# Reading a minibinder's interface with a PepSY domain protein

The target is a PepSY domain-containing protein from a Candidatus Woesearchaeota archaeon. Its binding site spans a face of beta strands and the neighboring loops, mixing hydrophobic patches with polar and charged side chains.

Target sequence: MQEKEDSTDAFDCYDRITKSPEFAGKKDKIDYLAHFFVMLDSKFQKLSNWQIGFYNKKEDLVIVFELTQDSSIKMTESKPLKLKEQHIVEELSLNEVKINFETALENLKKIMNEKYPGNFPMKTMVLLQEKEKIPIWNLTVVTNTYNTLNVKLDAKTGKVIDHSLSSLLSWGTK

The starting binder has 68 residues in three helices: SEEKELTREIIVNLIVAITPALTVPHLPAALRKTLKEIKEQIKKLKDEKIKEKLQKALDKIIDFVKNN

This is the structural model for those sequences.
Amino acid sequence: MQEKEDSTDAFDCYDRITKSPEFAGKKDKIDYLAHFFVMLDSKFQKLSNWQIGFYNKKEDLVIVFELTQDSSIKMTESKPLKLKEQHIVEELSLNEVKINFETALENLKKIMNEKYPGNFPMKTMVLLQEKEKIPIWNLTVVTNTYNTLNVKLDAKTGKVIDHSLSSLLSWGTK
Amino acid sequence: SEEKELTREIIVNLIVAITPALTVPHLPAALRKTLKEIKEQIKKLKDEKIKEKLQKALDKIIDFVKNN
């Protein structure tokens, strides 16, 4: 039941946010849709509302909206984190996203069962973003062994772009 | 034990906190909520050696965030 509600909730959240007075009040600062984000618990249930980010090119800011459980709209403005390499915020072509959240999550579970047996989720970060002009479900699982399992799915086709398991120890050498 | 479970949860949340810096650099609101939770969880630890190690890890993440 929750899995199907989650897929509907993401795009319903988008529709309700973009039709809201809060969004209209920020329209002059919004250049395009950047991403969807949600965090999941160990049973793949949502720990957060969907967070939908919109990019402001002039200020290099992401304006994040979320629809709360009481149907209010919460908005924050955030500067991007600086990394050694500049990250380009690409416009997410939502009309090209054909694979919904529920399907992306099922594909993740299949990969975990088939390729990474013995690894169990503690938390999962779900990101829908545009990378190199391709909409991507970027799924990151923190496992019971303190590893990071990353799976990238083409959001148009559902095909697995890549997957990898990285240990916490490799982070310590960074 | 409760102490071991809390330690595990803190470690998972520390990994969660650094992951947006690697994949979602424009999502600091979620990061701030996670950092606040980690700070409170570390306060609940009784083992001062573990507490010190986790506080140092948290401080490194906070410094990374402030410099961006």

Every structure and every change in binding described here comes from computer prediction, with nothing measured at the bench. Each mutant carries edits to the binder and is compared with the reference, the best design up to that point.

## 1. Positions 8 and 33

What happens on changing arginine 8 to glutamine and lysine 33 to arginine? The mutant ranks higher and becomes the reference.

On helix 1, Gln8 rests against the target's Met122 and Tyr146, as arginine did. On helix 2, Arg33 just reaches the target's Gln51 and Glu66, where lysine had no lasting contact. A longer reach toward an acid may help, though the edits are not separated.

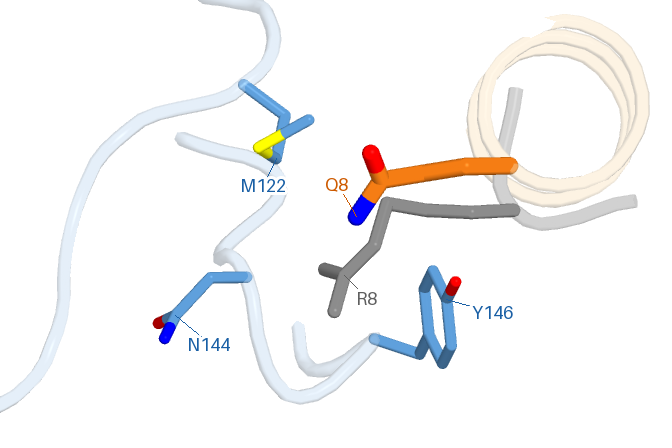
Arginine 8 to glutamine near the target's Met122 and Tyr146, with the old side chain gray, the new one orange and target residues blue. These views use one predicted model apiece and draw its polar contacts as dashes; only those that persist from model to model count as bonds in the text.

## 2. Positions 18 and 24

How do isoleucine 18 to lysine and valine 24 to tyrosine fare? The modelled interaction gets stronger, and both edits are carried forward.

On helix 1, Ile18 lay against the target's Leu168 and Trp171; lysine instead hydrogen-bonds to the Leu168 backbone. In the following loop, Tyr24 finds no stable partner, while the binder's Leu27 picks up Val24's contact with target Leu127. The new hydrogen bond is a plausible contributor.

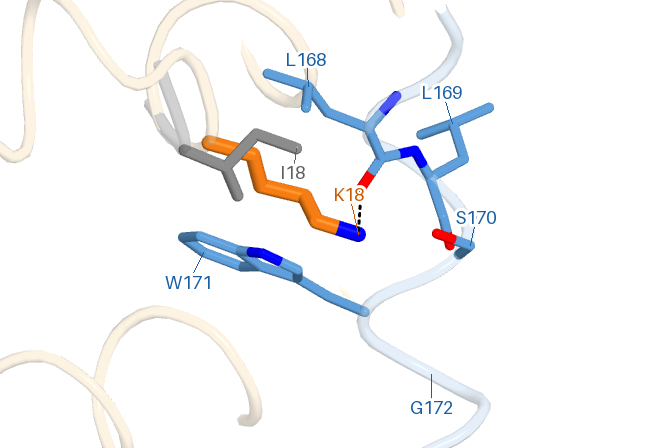
Isoleucine 18 to lysine beside the target's Leu168 and Trp171.

## 3. Position 26

Does histidine 26 to phenylalanine make a difference? The ranking hardly moves, so the reference stays.

Either ring at this loop position sits against the target's His35 and Val89, and Phe26 adds a backbone hydrogen bond to His35. Histidine's polar nitrogens therefore seem dispensable.

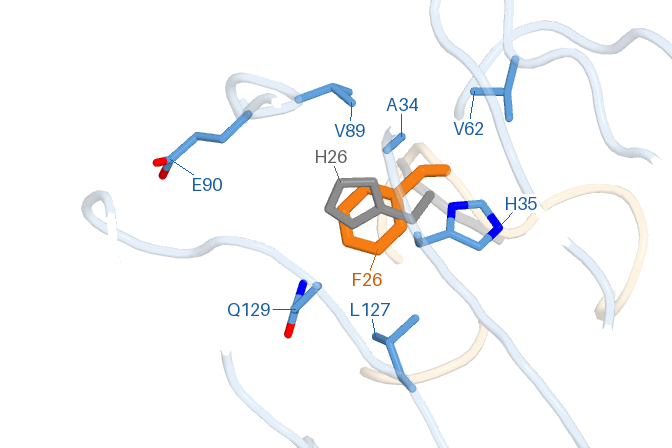
Histidine 26 to phenylalanine near the target's His35 and Val89.

## 4. Positions 12 and 64

What about valine 12 to tryptophan with phenylalanine 64 to tryptophan? The calculation strongly disfavors the pair.

Val12 nestled among the target's Met122, Lys123, Val142 and Tyr146, while Phe64 on helix 3 touched target Leu83. The mutant has no reliable placement, so its contacts cannot be read. Crowding is possible, but either tryptophan could be responsible.

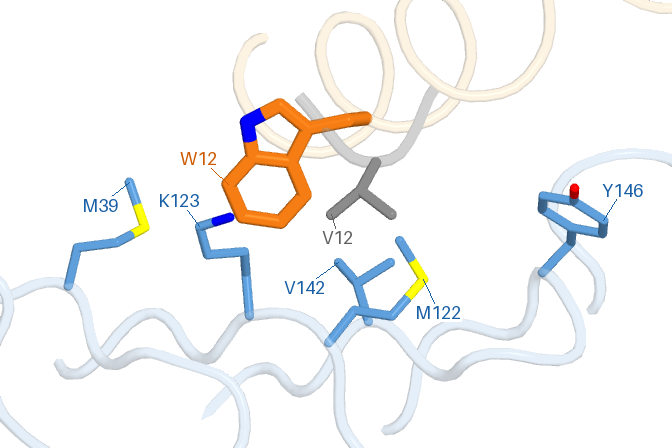
Valine 12 to tryptophan with the target's Met122, Lys123, Val142 and Tyr146.

## 5. Positions 12 and 32

Where do valine 12 to alanine and arginine 32 to asparagine leave the design? It ranks about level, and the reference is unchanged.

Ala12 retains only target Met122, and Asn32, like arginine, merely grazes target Ser78. The binder's Gln8 loses its contacts, but new ones may compensate, including a salt bridge from binder Glu9 to target Lys123. A smaller residue at 12 appears tolerable.

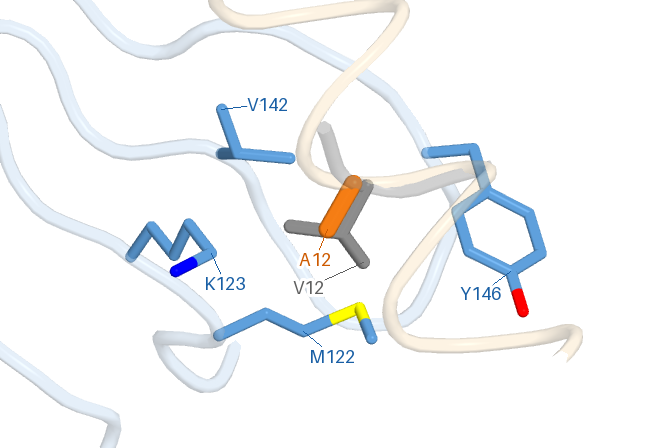
Valine 12 to alanine near the target's Met122, Lys123, Val142 and Tyr146.

## 6. Positions 23 and 41

What follows from threonine 23 to glutamine and glutamine 41 to tryptophan? The modelled interaction gets much weaker.

Neither original residue held the target; now Gln23 brushes target His87 and Lys131, and Trp41 remains unengaged. Elsewhere, the binder's Asn13, Ala30 and Arg33 lose their links to the target's Lys123, Phe37 and Glu66, respectively. The damage looks indirect, and the contacts do not reveal its source.

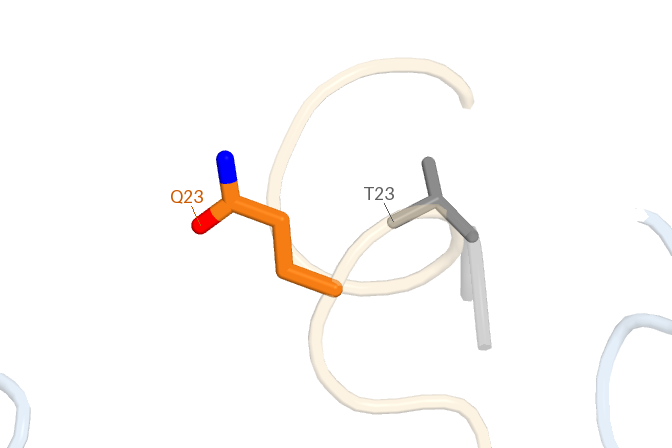
Threonine 23 to glutamine, with the old binder overlaid on the new pose and no target residue near enough to draw.

## 7. Position 33

How does arginine 33 to histidine compare? It ranks lower.

In the reference, Arg33 forms a salt bridge with the target's Glu66. Histidine, shorter and mostly uncharged, makes no lasting contact, and the binder's Phe64 also leaves target Leu83. This lone edit suggests that a long, positive side chain suits the position.

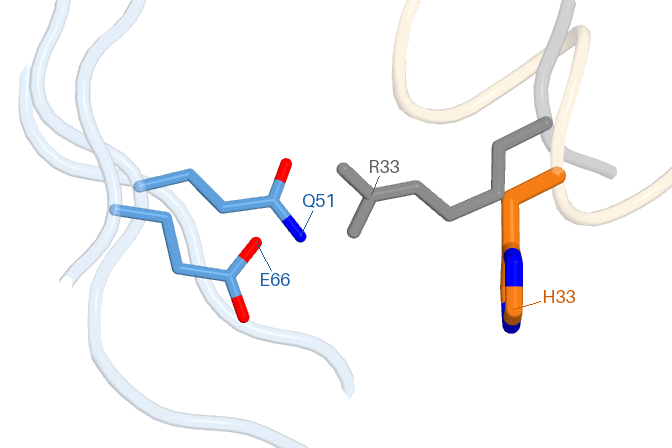
Arginine 33 to histidine near the target's Gln51 and Glu66.

## 8. Positions 8 and 26

What comes of glutamine 8 to methionine and histidine 26 to methionine? The mutant falls far down the ranking.

Met8 adds target Val142 to glutamine's partners, but the binder shifts. Met26 leaves the target's His35 and Val89 and only skims Ser78 and Lys79, while binder Asn68 loses its backbone bond to target Lys82. Since phenylalanine is tolerated at 26, a ring may help seat the loop, although Met8 could share the blame.

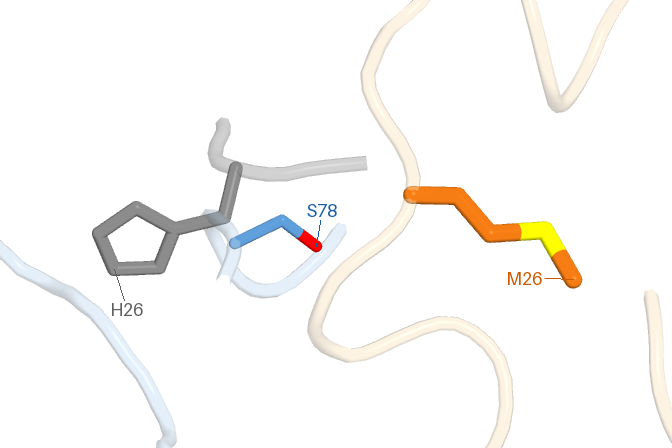
Histidine 26 to methionine near the target's Ser78, with the old binder overlaid on the new pose.

## 9. Positions 12 and 34

And valine 12 to methionine with threonine 34 to leucine? These are heavily disfavored by the calculation.

Met12 keeps the target's Met122 and Tyr146 but loses Lys123 and Val142, and binder Asn13 no longer hydrogen-bonds to Lys123. Leu34 gives up threonine's faint contact with target Met39. Alanine at 12 sheds more contacts without a net penalty, so bulk may be the problem, though Leu34 is not ruled out.

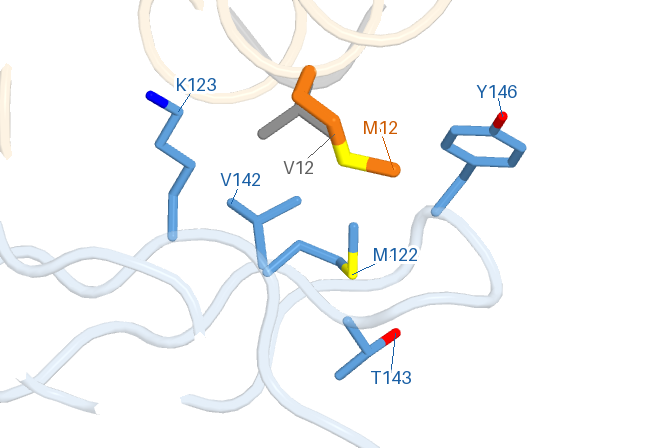
Valine 12 to methionine among the target's Met122, Lys123, Val142 and Tyr146.

## 10. Positions 9 and 31

What is the effect of glutamate 9 to valine and leucine 31 to asparagine? Predicted binding weakens sharply.

The binder adopts a different pose. Position 9 has no stable target contact before or after, while position 31 moves from target Leu81 to Met39. Swapping a greasy leucine for a polar residue may unsettle helix 2, but neither edit is tested alone.

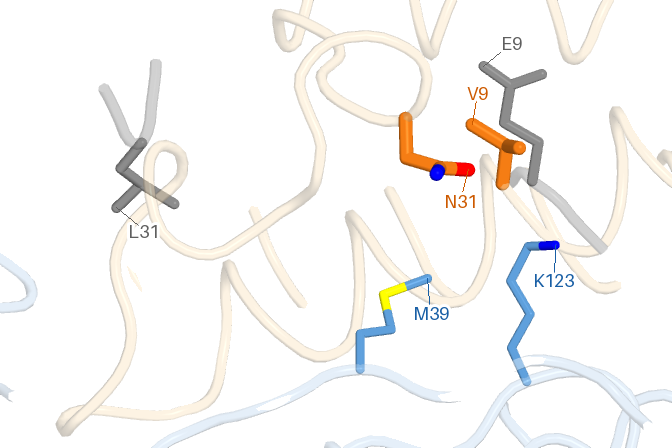
Leucine 31 to asparagine and glutamate 9 to valine, with the target's Met39 and Lys123 and the old binder overlaid on the new pose.

## 11. Position 20

What does proline 20 to leucine do? The modelled interaction gets much stronger, making this mutant the reference.

Proline touched the target's Leu168; leucine instead settles against Phe37 and Met125, a hydrophobic patch on the strands. The binder's Tyr24 now hydrogen-bonds to target Asn138 and Thr140. Leucine probably covers the patch well, and it may also regularize helix 1 by restoring the backbone NH that proline lacks.

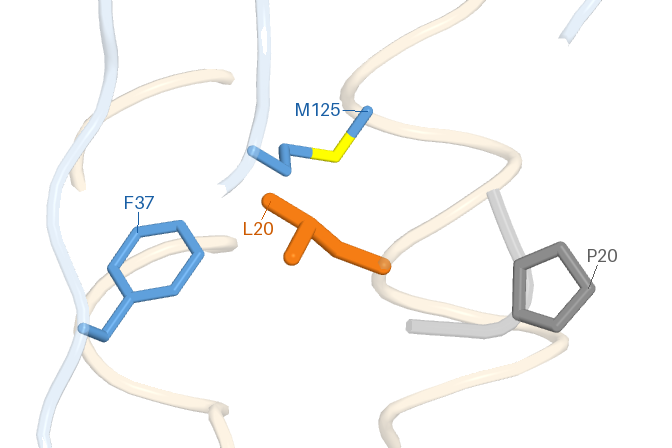
Proline 20 to leucine by the target's Phe37 and Met125, with the old binder overlaid on the new pose.

## 12. Positions 27 and 61

How does the calculation treat leucine 27 to tryptophan and isoleucine 61 to valine? It ranks them far lower.

Trp27 keeps the target's His35 and Phe37 but trades Leu127 for Gln51 and Val64, and binder Tyr24 lets go of target Asn138. On helix 3, the shorter Val61 loses isoleucine's contact with target Trp171. A displaced loop, a gap beside Trp171, or both could explain the drop.

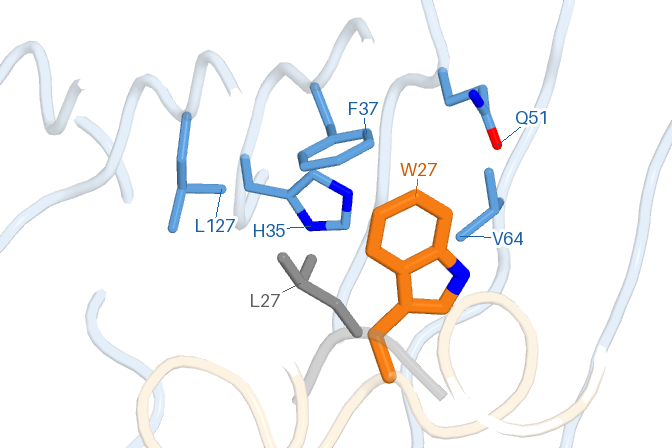
Leucine 27 to tryptophan among the target's His35, Phe37, Gln51, Val64 and Leu127.

## 13. Positions 24 and 31

Do tyrosine 24 to phenylalanine and leucine 31 to tyrosine change the picture? The modelled interaction stays about the same, and neither is kept.

Phe24 still lies against the target's Leu127 and Asn138 but lacks the hydroxyl for hydrogen bonding. Tyr31 meets target Leu81 more fully than leucine did. Gains and losses may cancel, or both may be small.

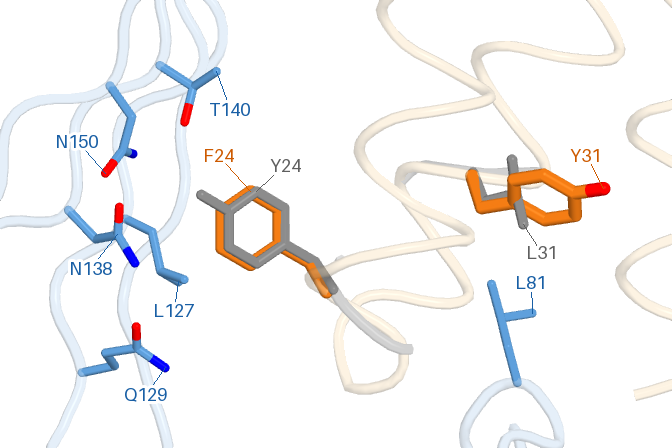
Tyrosine 24 to phenylalanine and leucine 31 to tyrosine, with the target's Leu81, Leu127, Asn138 and Thr140.

## 14. Positions 25 and 64

What results from proline 25 to leucine and phenylalanine 64 to asparagine? The calculation disfavors this mutant.

Leu25 preserves the loop's backbone hydrogen bond to target Leu81 but loses His87. Asn64 abandons the target's Leu83 and Trp171, and binder Asn68 loses its backbone bond to target Lys82. A small polar residue seems ill suited to that greasy surface, though proline's rigidity may also be missed.

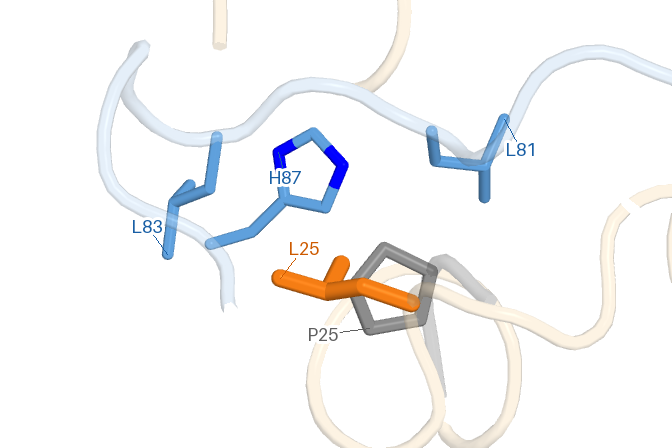
Proline 25 to leucine beside the target's Leu81, Leu83 and His87.

## 15. Positions 24 and 60

How about tyrosine 24 to glutamine with lysine 60 to valine? The mutant roughly ties with the reference, which stands.

Gln24 holds only target Leu127, giving up Asn138 and Thr140. Val60 leans on target Trp171, which lysine only grazed. Unless that offsets a real loss, position 24 does not need a ring.

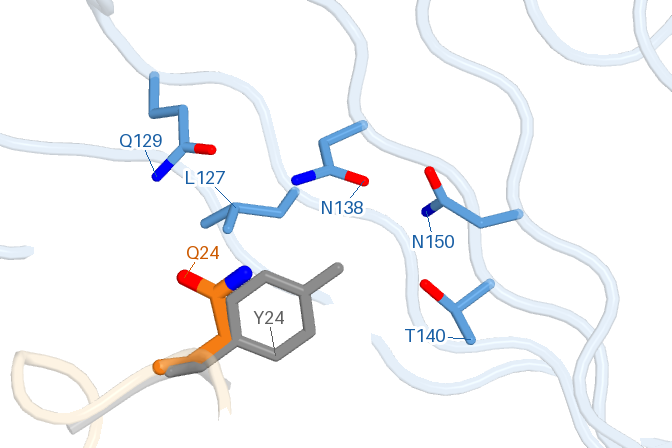
Tyrosine 24 to glutamine near the target's Leu127, Asn138 and Thr140.

## 16. Positions 24 and 57

What happens with tyrosine 24 to phenylalanine and alanine 57 to valine? The calculation shows no clear preference, so the reference remains.

Phe24 again keeps the target's Leu127 and Asn138 as neighbors without hydrogen bonds, and position 57 on helix 3 has no lasting contact either way. With no visible compensation, tyrosine's hydrogen bonds appear to add little.

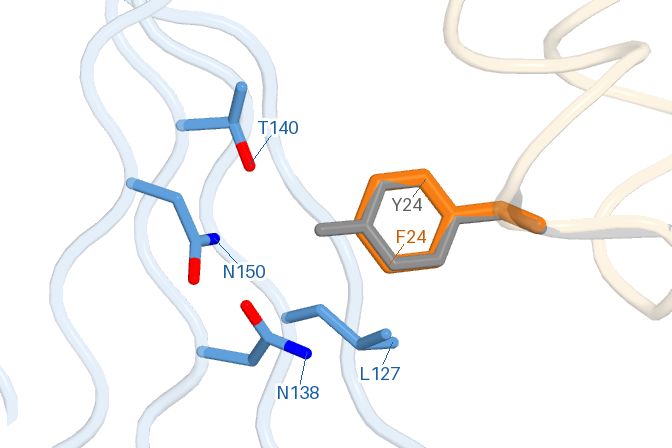
Tyrosine 24 to phenylalanine beside the target's Leu127, Asn138 and Thr140.

## What the target asks of a binder

The best design is mutant 11, which carries Gln8, Lys18, Leu20, Tyr24 and Arg33. It ranks far above the start, with a confidently predicted interface.

Final sequence: SEEKELTQEIIVNLIVAKTLALTYPHLPAALRRTLKEIKEQIKKLKDEKIKEKLQKALDKIIDFVKNN

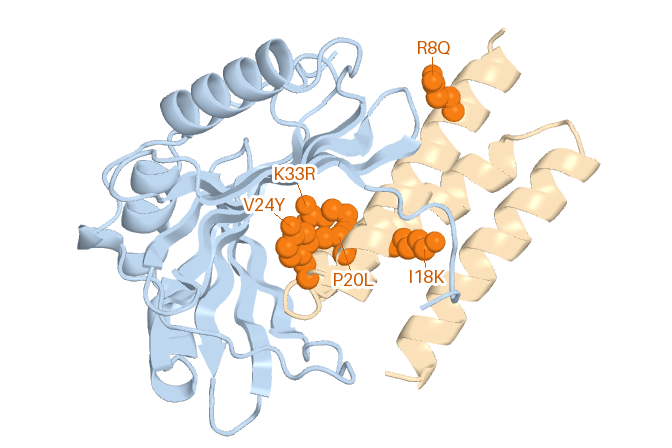
The final complex, with the target pale blue, the binder pale orange and side chains that differ from the start as orange spheres.

The predictions most clearly favor leucine at binder position 20, covering the target's Phe37 and Met125, and arginine at 33, paired with target Glu66. Helix 1 also supplies hydrophobic Ile11, Val12, Ile15 and Val16 along the target's Tyr146, Val142 and Met125, with hydrogen bonds from Asn13 to target Lys123 and from Lys18 to the target's Leu168 backbone.

Evidence elsewhere comes mostly from paired edits. It favors a small side chain at binder position 12, proline at 25, a ring at 26, leucine at 27, and hydrophobic Ile61 and Phe64 against target Trp171. Position 24 is permissive. The calculations caution against bulk at 12 or 27, asparagine at 31 or 64, and assuming that residues without target contacts can be changed freely.